Nanobody changes at a helical patch of a DUF1871 protein

The target is a DUF1871 domain-containing protein from Bacteroidota, and the sequence shown may be just one domain of it.

Target sequence: MNKEHINKVKVLLTEWNPLGKQSVQITDLNNYDTEATDILRHIKKTNTVERINKIINTVMSEAFRIHLDPFKSKNIAEQIHSILNEK

Starting nanobody: QVQLVESGGGPVEAGGSLRLSCAASGRNIGNYRIAWFRQAPGKEREFLSVLFWALDNTSIADSVKGRFTMSRDPAKITVYLQMNGLKPEDTAVYYCAAVNIFLRRGRYIPEGYDDWGQGTQVTVSS

The predicted pose of the binder on its target:
């Protein structure tokens, strides 16, 4: 598990903050550490943006039972894909 | 690094409206958040609004909520600050600022931003 990738995905999820104001009620959120780790555990360098987006939606739905904005989740998936494929 | 150029400032009567623009250029704009600040004479820079470029999500300061809105035009790589119901106390130099989100800086303070425009003056007369 690449810690640099985990940290970058935590930054992306924190900037996105799909929980909005409800995030302050989750005391052990730790910048979405659990979700970032779970997402990265299920993806590979070779996965498409579409596959990564599906994994993001699954992880976030199971964790928080929220509906994600499709535009924002797709852009996060693109950013994660870029992180995985950078030199 | 992002280059930023503000425009759209000027004189306006109280109750009026202005739209400020901040044209951005640079690599990987999707990794940046862009914010508006203002500085009235003799005062510290005040946070107004911020947008993470990749998501087009915004936050706006309580002091101007309902009067100011932030938006972007991805085709022109430009952010806007729409200011309505202007008051003499809105008189200030307005700045846009940017920072790469992976530097993990504070989003609501001027020290959290590395790239700054030169500012545009807004003067609201009574």

The site is largely helical, combining the target's nonpolar V11, L12, W16 and I76 with its charged K8, E15 and K72. Nanobody residues are numbered sequentially along the chain, without an antibody numbering scheme. All structures and binding outcomes here come from computation, and none is measured.

Each round changes the nanobody and compares it with the parent, the best design so far, beginning with the starting sequence.

Round 1. G30Y+I101Q+F102Y is predicted to diminish binding. In the parent, G30 of CDR1 only grazes target Q79, while in CDR3, I101 lies against target V11 and E15, and F102 against K8, V11 and L12. The variant cannot be placed reliably. Polar groups may suit this nonpolar patch poorly, but no single change can be blamed.

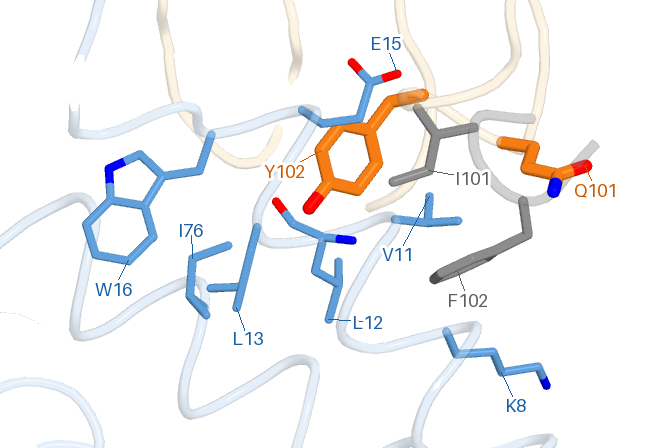
F102Y and I101Q overlaid on the parent's pose near target K8, V11, L12 and E15, with old side chains gray, new ones orange and target residues blue. Dashes in these pictures mark polar contacts in a single prediction; the discussion ignores those that don't recur across predictions.

Round 2. R107Y is computed to be unfavorable. The parent's R107, in CDR3, forms a salt bridge with target E15, and the variant has no dependable bound structure. Tyrosine can donate a hydrogen bond but has no positive charge to pair with glutamate, which likely explains the loss.

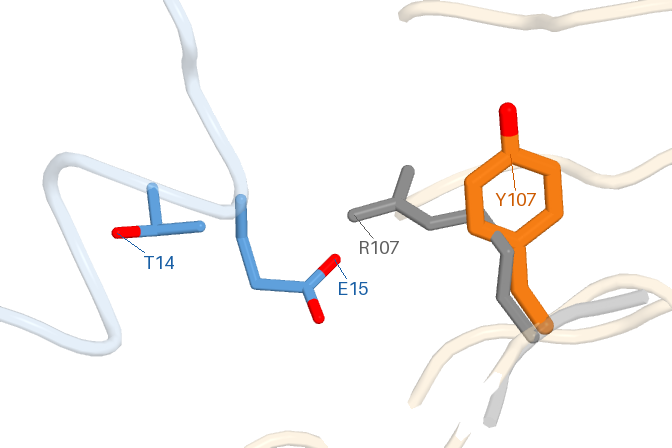
R107Y overlaid on the parent's pose, beside target T14 and E15.

Round 3. F102K is predicted to diminish binding. The phenyl ring that covers target K8, V11 and L12 gives way to a flexible, charged chain, and the binding position becomes uncertain. Lysine probably covers this surface poorly and may also be repelled by K8.

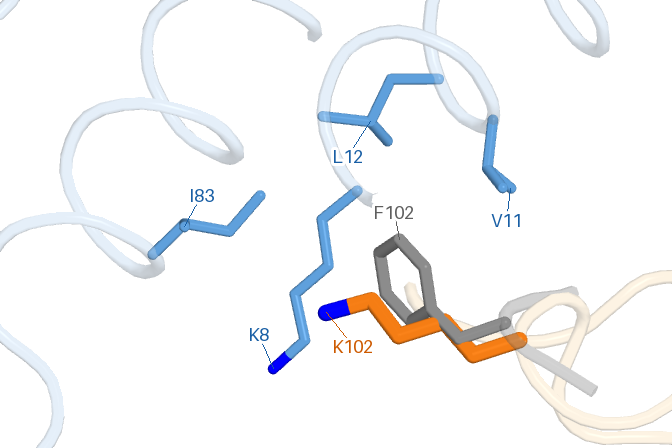
F102K overlaid on the parent's pose, near target K8, V11 and L12.

Round 4. A54L+L103A+R104Q is predicted to boost binding. In CDR2, A54 only brushes target F71, N75 and Q79, whereas L54 settles against N75 and Q79. In CDR3, position 103 makes no lasting contact either way, and Q104 keeps the contact R104 has with target V11. Leucine's added reach is a plausible source of the gain, though it is not tested alone. This variant becomes the parent.

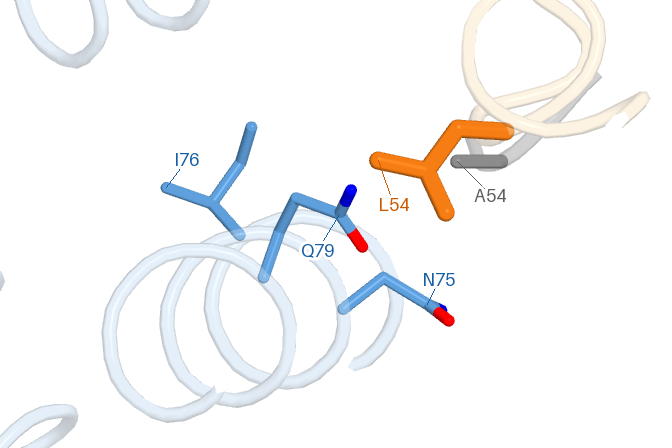
A54L beside target N75, I76 and Q79.

Round 5. R33E is computed to be strongly unfavorable. R33, in CDR1, forms its own salt bridge with target E15, and with glutamate there the model finds no convincing complex. Reversing the charge presumably turns an attraction into a repulsion.

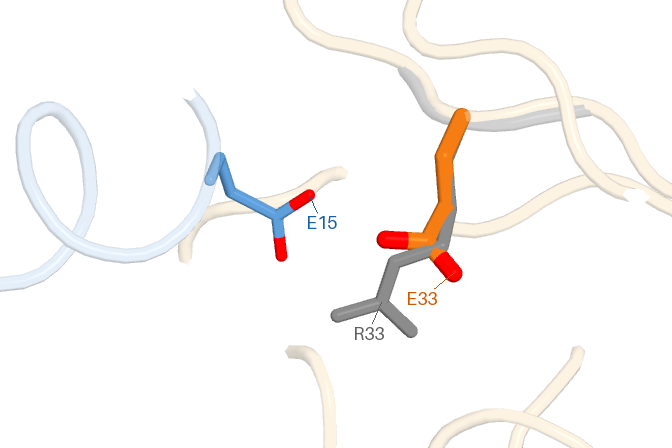
R33E overlaid on the parent's pose, beside target E15.

Round 6. R107M is predicted to diminish binding. The salt bridge to target E15 disappears, and M107 finds no steady partner in its place. Methionine is long and flexible like arginine, so the result suggests that the charged tip is what matters.

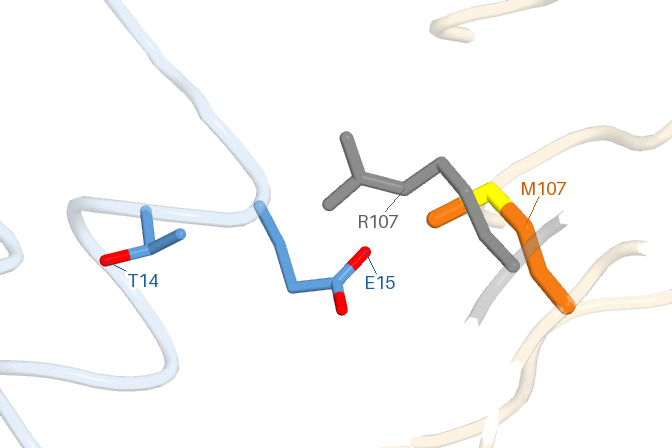
R107M beside target T14 and E15.

Round 7. N31Q+F52N+I101R is predicted to diminish binding sharply. In the parent, N31 of CDR1 hydrogen-bonds to target Q79, F52 of CDR2 rests against target E15, and I101 meets V11 and E15. The variant's placement is unreliable. Replacing nonpolar side chains around E15 may be costly even when one replacement is positive, but the effects cannot be separated.

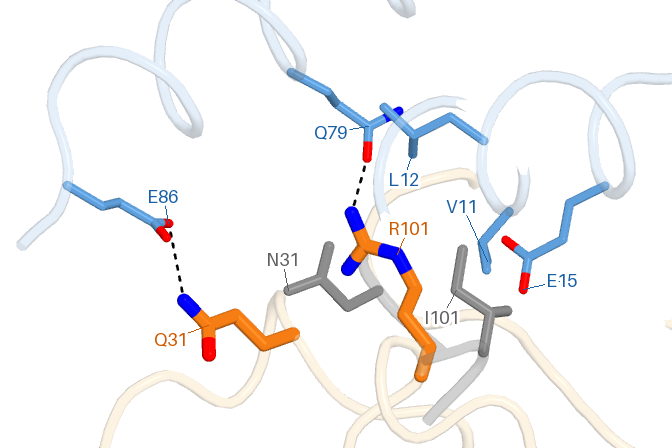
I101R and N31Q with target V11, L12, E15, Q79 and E86.

Round 8. F102L is computed to be strongly unfavorable. The parent's contacts with target K8, V11 and L12 give way to an uncertain complex, although leucine is also hydrophobic. Together with the lysine result, this suggests that the patch needs the size or flat shape of the ring.

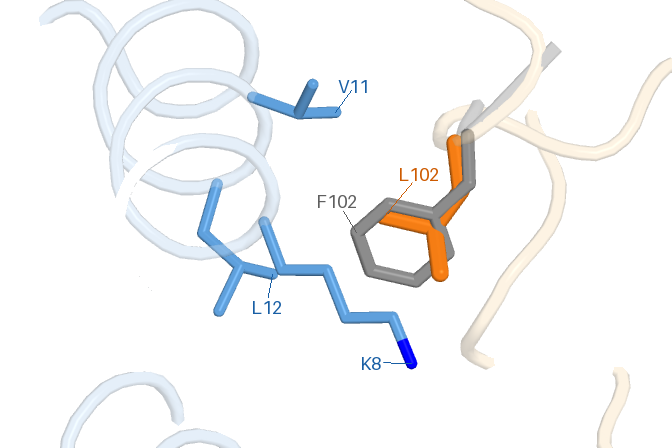
F102L overlaid on the parent's pose, near target K8, V11 and L12.

Round 9. N31R is predicted to boost binding. Like asparagine, R31 hydrogen-bonds to target Q79, and it adds a hydrogen bond to S82 and a salt bridge with E86, a loop residue. Arginine's length and broad guanidinium group appear to let it span these polar partners. The change is carried into the new parent.

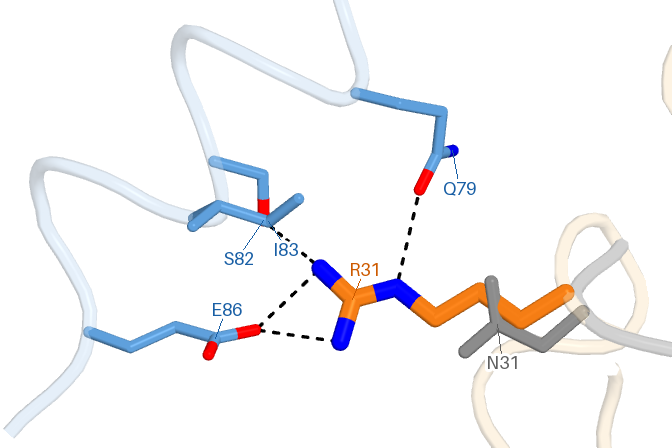
N31R beside target Q79, S82, I83 and E86.

Round 10. T58E is computed to be roughly neutral. Neither threonine nor glutamate at this CDR2 position holds a contact with the target. The neighboring N57 loses a hydrogen bond to the backbone of target W16, at little apparent cost. The parent is retained.

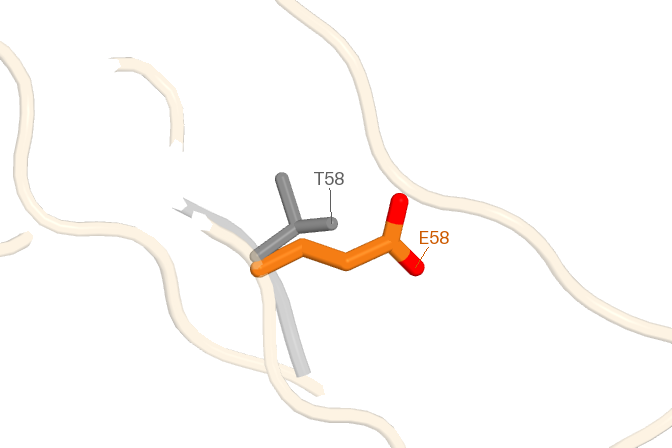
T58E, with no target residue close enough to be drawn.

Round 11. R31F+L54Q+F102V is predicted to diminish binding greatly, and no trustworthy complex emerges. Phenylalanine cannot reproduce R31's bonds to target Q79, S82 and E86. Glutamine puts a polar group where L54 meets N75 and Q79, and valine is much smaller than the F102 ring over K8, V11 and L12. Any of these could contribute.

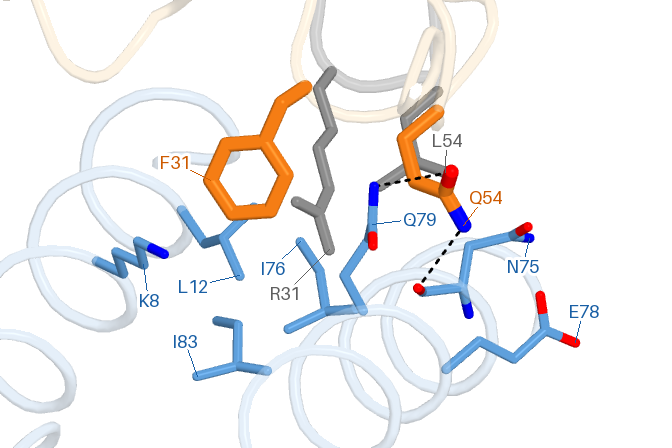
R31F and L54Q with target residues including N75, I76, Q79 and I83.

Round 12. R33I+L55R+I101M is computed to be strongly unfavorable, leaving the binding position unresolved. It removes the charge R33 offers target E15, adds a charge where L55 of CDR2 nestles against W16, K72 and I76, and reshapes the contact of I101 with V11 and E15. The lost salt bridge and repulsion from K72 are both plausible causes, though neither is isolated.

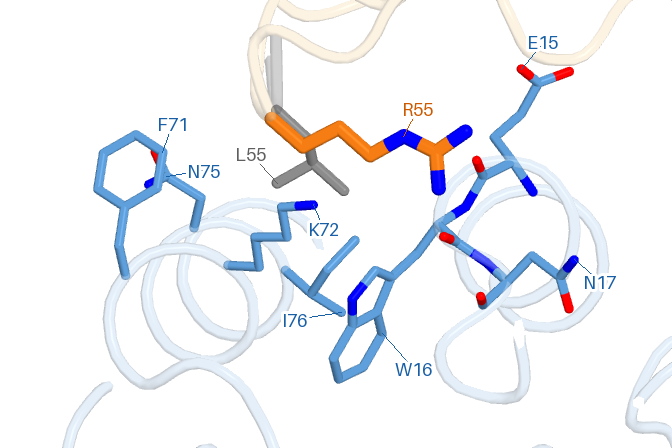
L55R overlaid on the parent's pose, near target W16, K72 and I76.

Round 13. R31K is predicted to diminish binding sharply, even though the charge is kept. Where arginine bonds to target Q79, S82 and E86, lysine only skims Q79 and E86. Its shorter chain and compact amino group probably cannot bridge these partners as guanidinium does.

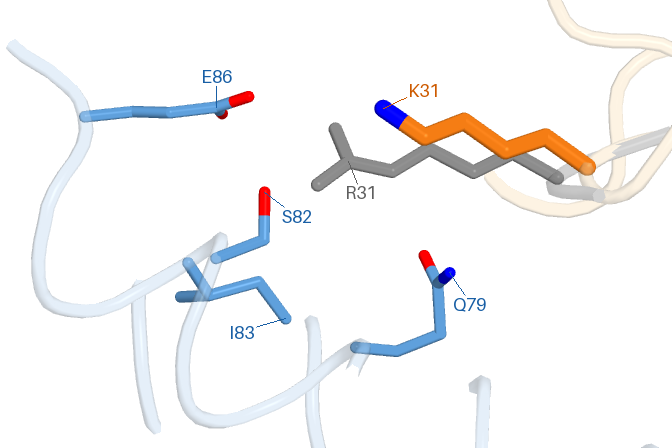
R31K beside target Q79, S82, I83 and E86.

Round 14. L54R is computed to be strongly unfavorable. Leucine fits against target N75 and Q79, while the arginine variant cannot be positioned with confidence. Although those target residues are polar, the space beside their helix seems to suit a moderately sized nonpolar group better than a long, charged one.

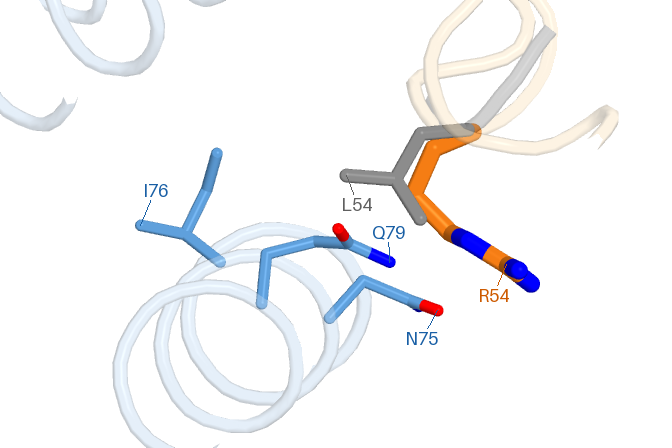
L54R overlaid on the parent's pose, near target N75, I76 and Q79.

Round 15. W53F+D56G+I109T is predicted to boost binding. Positions 53 and 56 in CDR2 and 109 in CDR3 make no lasting target contact before or after, and the nanobody's N57 even loses hydrogen bonds to target K72 and the W16 backbone. The contacts do not explain the gain, and an effect on loop shape is only a possibility. The whole set passes into the new parent.

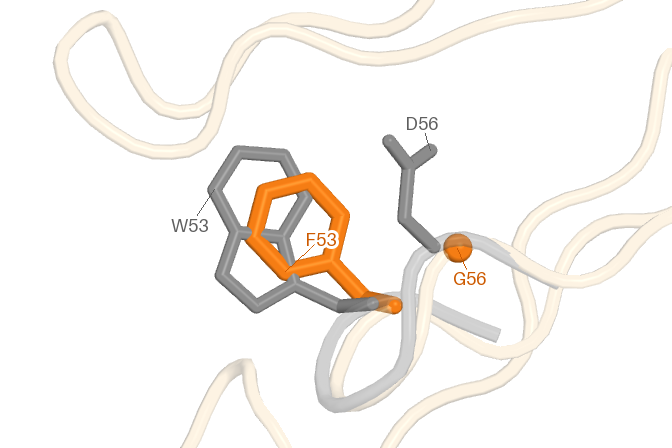
W53F and D56G, with no target residue close enough to be drawn.

Round 16. R107G is predicted to diminish binding greatly. The salt bridge to target E15 goes with the side chain, and the modelled complex is no longer reliable. As with tyrosine and methionine, the missing charge is the likely cause, and glycine may also loosen CDR3.

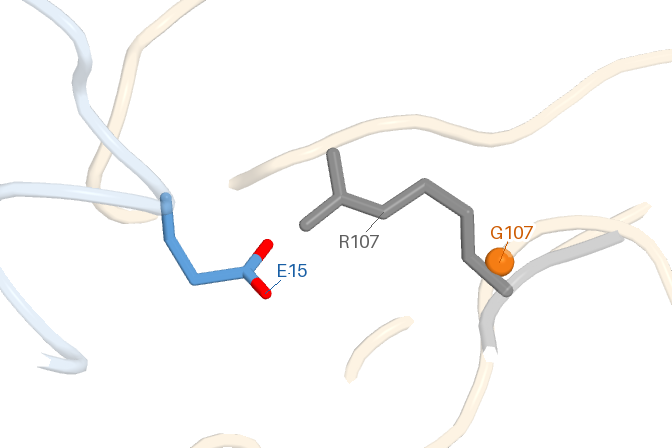
R107G overlaid on the parent's pose, beside target E15.

Round 17. F52L+N57Y+F102L is computed to be strongly unfavorable, with no credible placement on the target. In the parent, F52 leans on target E15, N57 hydrogen-bonds to that residue's backbone, and F102 covers K8, V11 and L12. F102L alone causes a large predicted loss in round 8, so it could account for this one without the other changes.

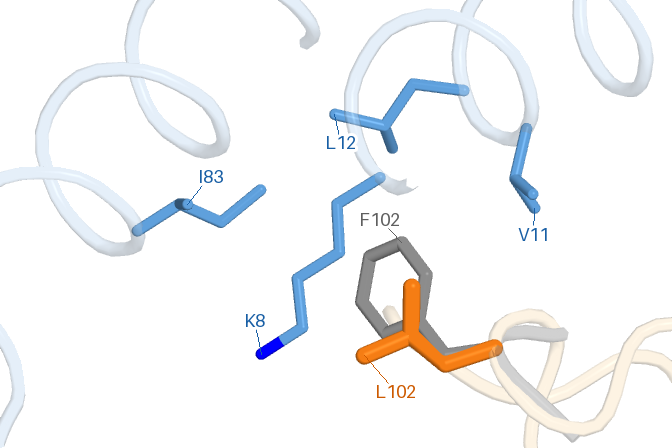
F102L overlaid on the parent's pose, near target K8, V11, L12 and I83.

The best design overall is the one from round 15, carrying N31R+W53F+A54L+D56G+L103A+R104Q+I109T. Its interface is modelled with confidence, and it is predicted to bind far better than the starting nanobody.

Final nanobody: QVQLVESGGGPVEAGGSLRLSCAASGRNIGRYRIAWFRQAPGKEREFLSVLFFLLGNTSIADSVKGRFTMSRDPAKITVYLQMNGLKPEDTAVYYCAAVNIFAQRGRYTPEGYDDWGQGTQVTVSS

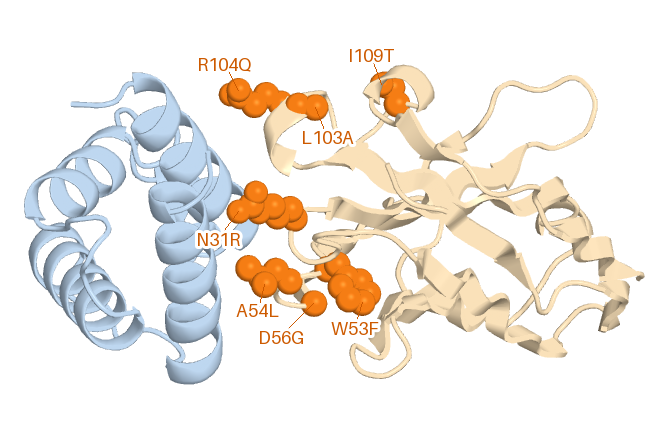
The whole final complex, with the target pale blue, the nanobody pale orange and side chains that differ from the start as orange spheres.

The predictions favor a binder that surrounds target E15, with arginines at 33 and 107 supplying salt bridges. They also favor arginine at 31, reaching target Q79, S82 and E86, and phenylalanine at 102, covering K8, V11 and L12. At 54 they prefer leucine against target N75 and Q79, although its gain appears only alongside other changes.

The nanobody's F52, L55 and I101 provide further nonpolar contact, and N57 bonds to the backbone of target E15. These are changed only in combination, so the case for keeping each is less direct. Glutamine serves at 104 beside target V11, and position 58 tolerates glutamate.

The predictions argue against an acidic residue at 33, an uncharged one at 107, lysine at 102 and arginine at 54. Even seemingly mild changes deserve caution where shape appears to matter: F102L keeps the hydrophobicity and R31K keeps the charge, yet each is predicted to diminish binding sharply.